Client: My target is holo-[acyl-carrier-protein] synthase: MIPSNMYGIGVDIVKKDRISFLMERYGNRFLEKVFSPDEIDYCMNKKERAECFAGKFAAKEAFIKAKGGVEGLILRKVEILNDVRGRPYFRIYGKEYPPNKIGLSISHEKDYAIAVCVILEGGIR

The starting design is a 65-residue minibinder: MLRRLYDEDGNEVVVLLSGYIALVMIDDDVLPAYVKDGRFVYADDDIDEEDVEFIKEVLEKLREQ

Computed backbone of the complex, before any changes:
């Protein structure tokens, strides 16, 4: 079924060296407050760790922008996971949202990660 | 954006402001919060009341600068 309406759209851009700085200065104290264990495990196995985390951080921001702000949100519970082909998708408070509910795209260029989140009408309850 | 300030005891407080997200770092703690227009809105649900008050004070201090 093709979605009929967009509920919201958010975009965010994150400078990777700010993520690198936080990783170097605060290590797991930073990572564990912002990212879930599954997100950390995924990014720690990547060659460019800070780039991976920057993309997921941008995706969390993009989701918040698309939603218009979310009270009581626990940042590490808004997870960006990757399927077997590496495509990112959301798992929010344990519930997975396929692309036809919440669209997500992440790109990287030099010093930056950018994420776009599209929440479709009826995509979140 | 990363901002730095110091508390009354001289401890460095580092703040990352990124859209709706604020991360307030002091000593070895990282305290996530939500902001709008630089003003505190909500903290992560697992942040205790003392840390919430600290976050509010830090964010207001940044606005005064």
């Amino acid at each position: 079924m093709i979605p009929s309406n967009m509920y919201g759209i958010g975009v965010d851009i994150v400078k990777k060296d700010r993520i690198s700085f936080l990783m170097e200065r605060y290590g797991n104290r930073f990572l564990e407050k912002v990212f879930s264990p599954d997100e950390i495990d995924y990014c720690m196995n990547k060659k460019e760790r800070a780039e991976c985390f920057a993309g997921k951080f941008a995706a969390k921001e993009a989701f918040i922008k698309a939603k218009g702000g979310v009270e009581g949100l626990i940042l590490r519970k808004v997870e960006i996971l990757n399927d077997v082909r590496g495509r990112p998708y959301f798992r929010i408070y344990g519930k997975e949202y396929p692309p036809n509910k919440i669209g997500l795209s992440i790109s990287h260029e030099k010093d930056y990660a950018i994420a776009v989140c599209v929440i479709l009408e009826g995509g979140i309850r | 954006m990363l901002r730095r300030l110091y508390d009354e005891d001289g401890n460095e407080v580092v703040v990352l402001l990124s859209g709706y997200i604020a991360l307030v770092m002091i000593d070895d703690d990282v305290l996530p919060a939500y902001v709008k227009d630089g003003r505190f809105v909500y903290a992560d649900d697992d942040i205790d009341e003392e840390d919430v008050e600290f976050i509010k004070e830090v964010l207001e201090k940044l606005r005064e600068q």

What does the site look like?

Consultant: It combines helices with a loop at target residues 70–74. Binder I21 lies against target F57, E61, I64 and L75, while binder L23 and V30 meet target F30. Binder Y34 reaches the loop, and binder E12, D28 and D46 form salt bridges with target R25, R29 and R76, respectively. All structures and binding effects here are computed, not measured.

Client: With the starting design as the reference, what does V30->A + Y34->V do?

Consultant: It is predicted to impair binding. Both replacements shrink side chains on binder strand 4. A30 keeps target K33 but loses R29 and F30. Binder V34 touches target V70, giving up tyrosine's contacts with I64 and L73, including a hydrogen bond. Reduced coverage of nonpolar surface is the likely cost.

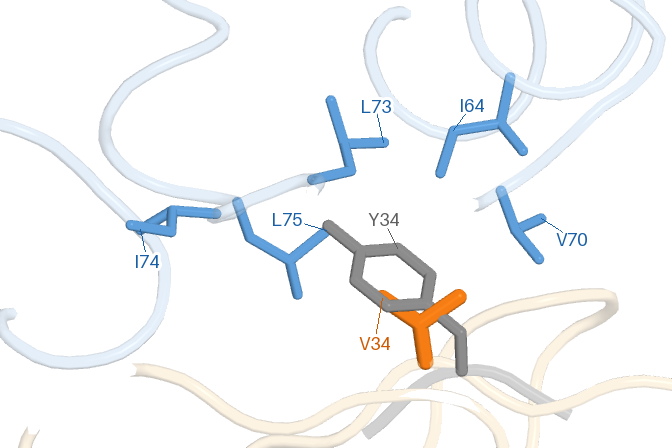
Y34->V near target I64, V70 and L73, with the old side chain gray, the new one orange and target residues blue. Each close-up shows one of several predicted models, with close polar atoms joined by dashes; a bond that most other predictions lack is treated as absent in the text.

Client: What about R4->P + I21->V + V30->A?

Consultant: This candidate is expected to hurt badly, and it has no reliable placement on the target. Shortening I21 on strand 3 could loosen its fit against target F57, I64 and L75. However, V30 is also trimmed, and proline may disrupt strand 1, so the cause remains open.

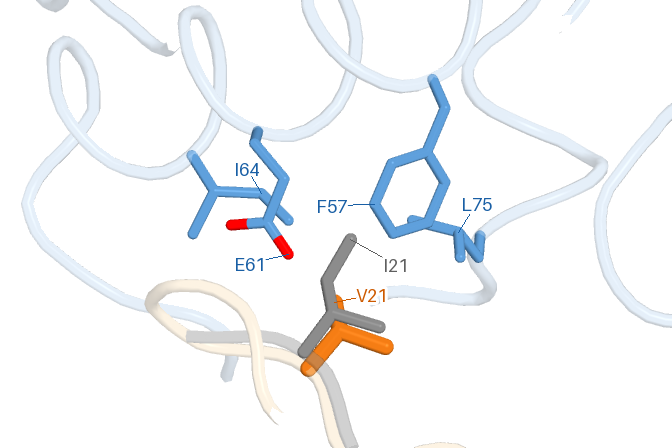
I21->V with target F57, E61, I64 and L75.

Client: And D28->E + Y42->E?

Consultant: The pair is predicted to improve binding and becomes the reference. On strand 5, Y42 only grazes target G72, whereas E42 hydrogen-bonds to its backbone and rests against V70 and E71. Binder loop residue 28 trades its salt bridge with target R29 for packing and a backbone hydrogen bond. Target L73 gains a backbone bond with binder D45 and loses its bond with Y34. A closer fit along the target loop may explain the gain.

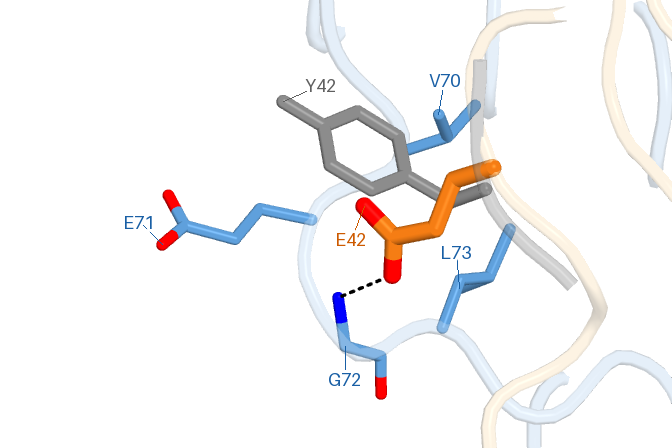
Y42->E beside target V70, E71, G72 and L73.

Client: How does L16->W + D44->K fare?

Consultant: It is predicted to impair binding severely. On strand 2, tryptophan reaches target V14, R18, I19, L22 and F57, far more than leucine does. But binder loop residue 44 loses target I74 and its hydrogen bond to the L75 backbone. Lysine may be unwelcome near target R76, or tryptophan may crowd the interface.

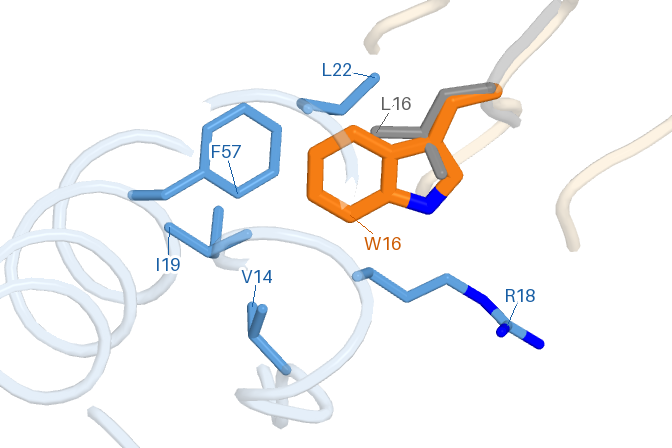
L16->W among target V14, R18, I19, L22 and F57.

Client: What happens with E28->Y + D45->I?

Consultant: These loop replacements are expected to hurt. Y28 preserves the contacts with target R29. I45 still touches target I74 but loses G72 and the backbone pairing with L73. Although binder Y34 regains its bond to L73, the target loop may be less well held.

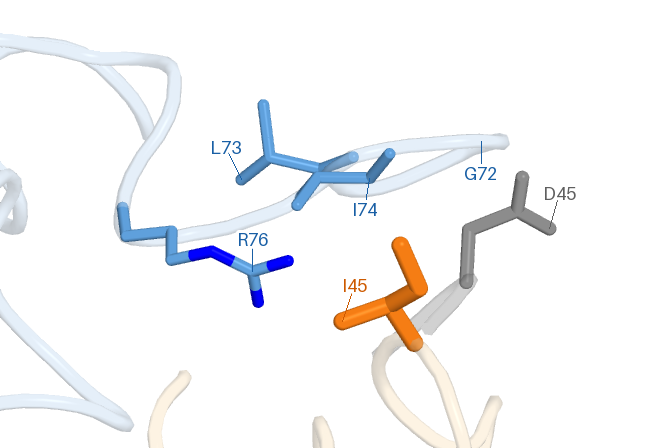
D45->I alongside target G72, L73, I74 and R76.

Client: What about E28->I + Y34->D + D46->E?

Consultant: That is predicted to impair binding greatly, with no dependable pose. In the reference, Y34 covers target I64, V70 and L73, where a short, charged aspartate probably fits poorly. The loop replacements could also disturb contacts with target R29 and R76.

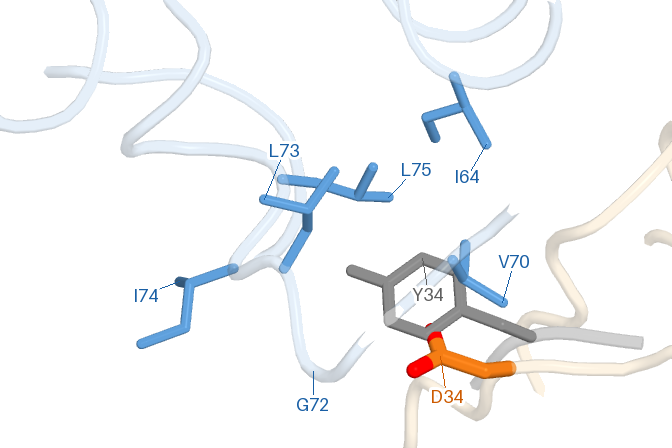
Y34->D with target I64, V70, L73 and L75.

Client: And V14->I + L23->M + Y34->F?

Consultant: Predicted binding is essentially unchanged, so the reference stays. On strand 2, I14 makes fuller contact with target Y26, and on strand 3, M23 retains target F30 and V34. Binder F34 cannot make tyrosine's hydrogen bond to the target L75 backbone, but covers I64, V70, L73 and L75. This suggests the hydroxyl is dispensable.

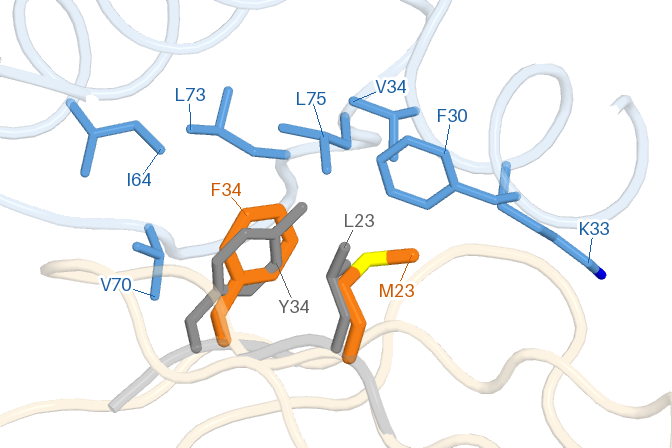
Y34->F and L23->M with target F30, V34, I64, V70, L73 and L75.

Client: How about G19->H + P32->Q?

Consultant: Together they are expected to hurt considerably. Loop residue H19 reaches target K65, and Q32 on strand 4 presses against target K33 and L75, which proline only brushes. Yet binder Y20 and V30 lose backbone hydrogen bonds to target E61 and K33. Glycine and proline strongly influence backbone shape, so replacing them may shift their neighbors.

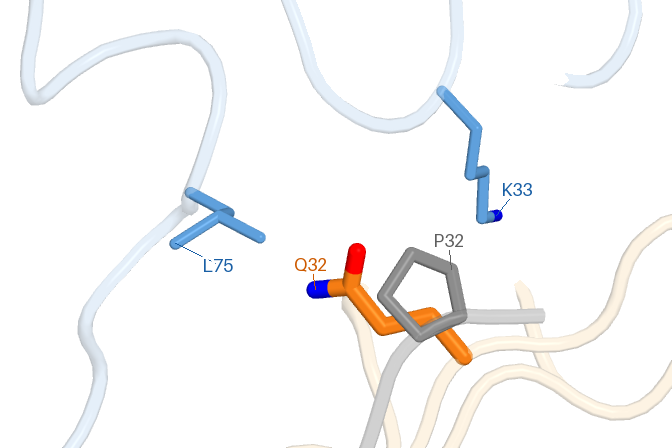
P32->Q next to target K33 and L75.

Client: What does G19->K + E42->I give?

Consultant: It is predicted to impair binding sharply, and the binder's position becomes uncertain. Isoleucine cannot reproduce the side-chain hydrogen bond from E42 to target G72, while lysine may bring positive charge too near target K65.

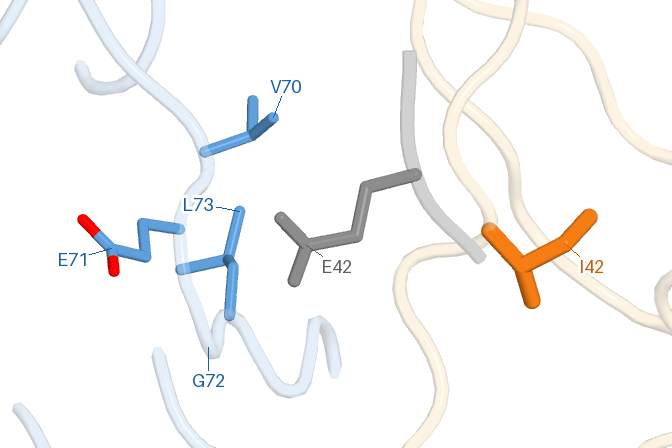
E42->I, overlaid on the reference pose, with target V70, E71, G72 and L73.

Client: And L2->Y + E28->D + Y34->E?

Consultant: This is expected to hurt greatly, leaving no trustworthy complex to inspect. Position 34 again puts an acid where a ring covers nonpolar target residues, a plausible cause. But L2 on strand 1, which touches target F21, also changes, and position 28 reverts to aspartate.

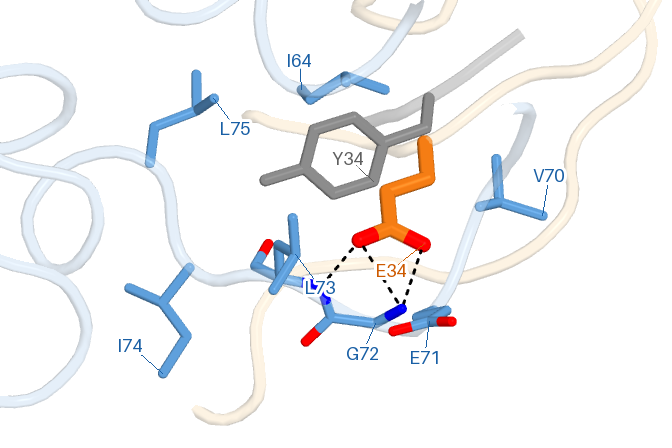
Y34->E near target I64, V70, L73 and L75.

Client: What about M1->W + V30->D + V41->M?

Consultant: The candidate is predicted to impair binding severely and has no convincing pose. Aspartate might seem suited to target R29 and K33, but V30 also covers target F30, and burying a charge there is probably costly. Larger side chains on strands 1 and 5, near target R18 and V70, may contribute.

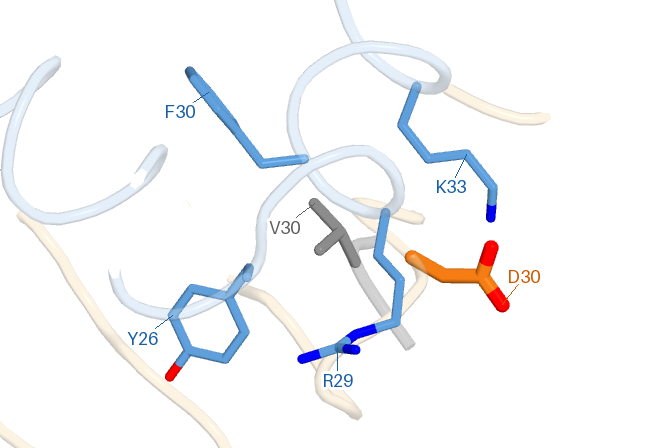
V30->D, overlaid on the reference pose, with target Y26, R29, F30 and K33.

Client: How does E12->M + L23->F + L31->H compare?

Consultant: It is expected to hurt a great deal. M12 on strand 2 loses the salt bridge to target R25, while H31 on strand 4 stays marginal to the interface. F23 adds target L22 and F57, but binder V30 and Y34 lose contacts. The missing charge or crowding by the new ring could be responsible.

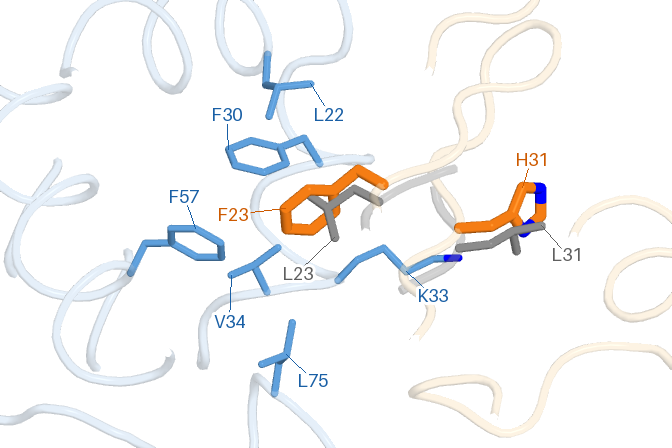
L23->F and L31->H with target L22, F30, K33, V34 and F57.

Client: And E12->Q + L23->V + P32->Y?

Consultant: These are predicted to impair binding strongly. Q12 holds target R25 by a hydrogen bond instead of a salt bridge, and the shorter V23 loses target V34. Y32 bonds to the target L75 backbone, but binder Y34 loses that same bond, so the new contact may be merely an exchange.

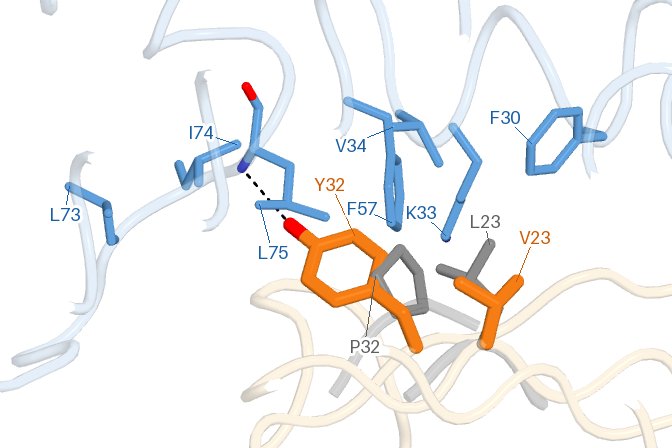
P32->Y and L23->V with target F30, K33, V34 and L75.

Client: What happens with S18->G + G19->D + Y34->F?

Consultant: This combination is expected to help, and it becomes the reference. Where glycine scarcely meets the target, D19 forms a salt bridge with target K65 and a backbone hydrogen bond to E61, despite lying near the like charge of target D12. Binder G18 gives up target F57, while F34 keeps the nonpolar patch covered. Since F34 also appears in a neutral candidate, the loop replacements are the likelier source, though neither is isolated.

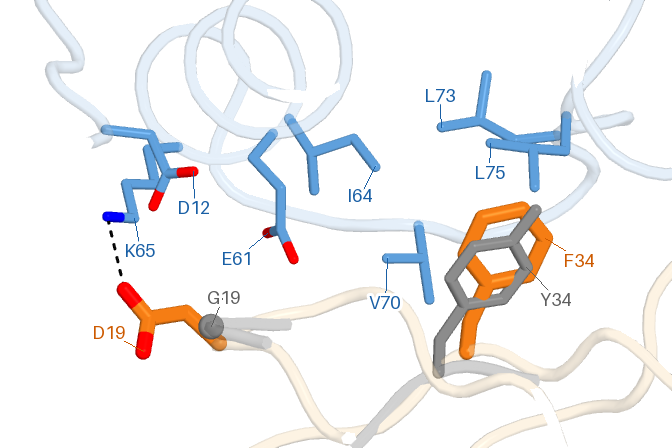
Y34->F and G19->D with target D12, E61, I64, K65 and L73.

Client: How about E12->Q + V14->L + M25->Y?

Consultant: That set is predicted to impair binding greatly. Binder L14 settles against target F21 and Y26, and Y25 on strand 3 extends beyond target Y26 to L22 and F30. However, Q12 lets go of target R25, and binder V30 loses target F30. Added bulk apparently fails to compensate, even with binder E28 now bridging to R25.

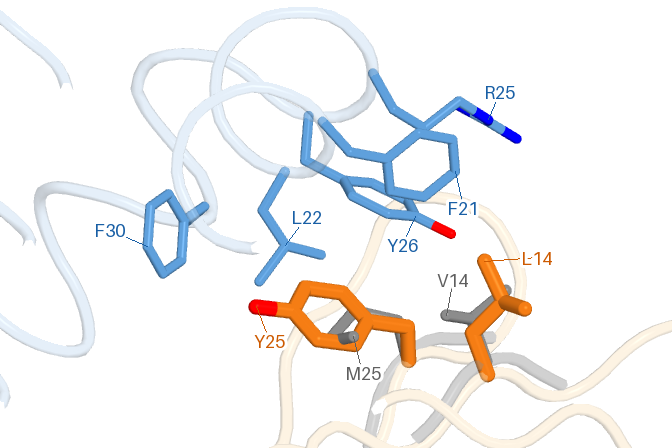
M25->Y and V14->L with target F21, L22, R25, Y26 and F30.

Client: And Y20->R + D45->A + D46->E?

Consultant: These loop replacements are predicted to improve binding and are carried into the reference. R20 keeps tyrosine's contacts with target E61, I64 and K65, but not V70. A45 restores backbone pairing with target L73 and contact with G72. E46, replacing a disengaged aspartate, touches target I74 and takes over the R76 salt bridge from binder position 45. Its longer reach may let the bridge and backbone pairing coexist.

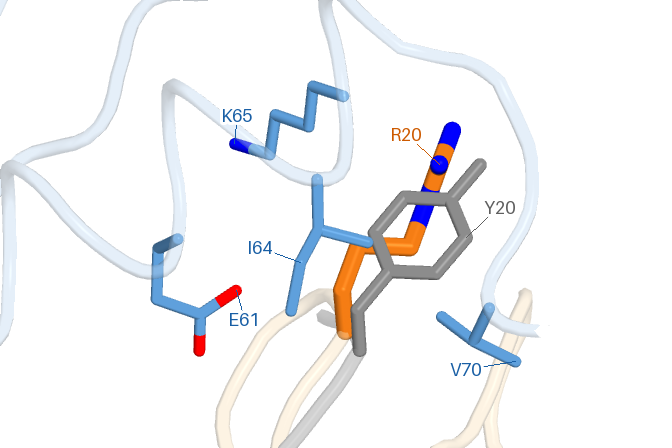
Y20->R beside target E61, I64, K65 and V70.

Client: What does D27->G + D51->E + L62->V do?

Consultant: It is expected to make little difference, and the reference stands. Binder loop position 27 only skims target Y26 either way, and positions 51 and 62 on the binder helix make no lasting target contact. Binder V30 loses its backbone bond to target K33 without evident cost.

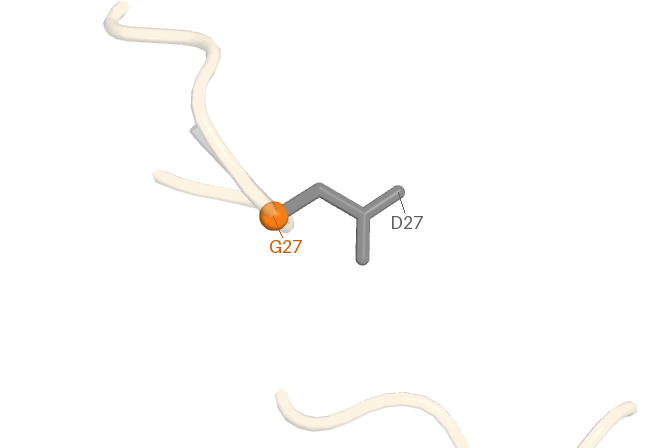
D27->G, with no target residue close enough to draw.

Client: Which design is best overall?

Consultant: The one carrying S18->G + G19->D + Y20->R + D28->E + Y34->F + Y42->E + D45->A + D46->E. It is predicted to bind far better than the start, with a confidently modelled interface.

Its sequence is: MLRRLYDEDGNEVVVLLGDRIALVMIDEDVLPAFVKDGRFVEADAEIDEEDVEFIKEVLEKLREQ

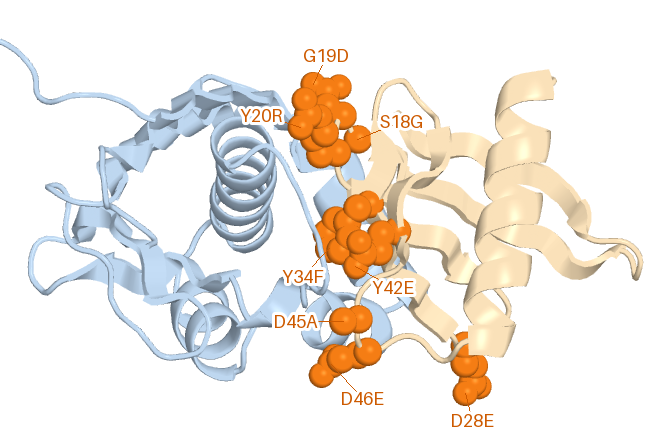
The whole final complex, with the target pale blue, the binder pale orange and side chains that differ from the start as orange spheres.

Client: What does this target want from a binder?

Consultant: The predictions favor a closely fitted nonpolar center: binder I21 against target F57, I64 and L75, leucine or methionine at binder 23 against target F30 and V34, and binder V30 over target F30. Binder 34 is best served by an aromatic ring facing target I64, V70 and L73.

Around that center, they favor acids at binder 12, 19 and 46, paired with target R25, K65 and R76. Binder E42, D44 and A45 supply hydrogen bonds to the target backbone at G72, L75 and L73, respectively.

Because every candidate combines replacements, these individual preferences are inferences. With that caution, the predictions favor keeping binder P32 and avoiding small or acidic replacements at 30 and 34, lysine at 19 or 44, and large rings at 16, 23 or 25, where extra contact comes alongside losses elsewhere.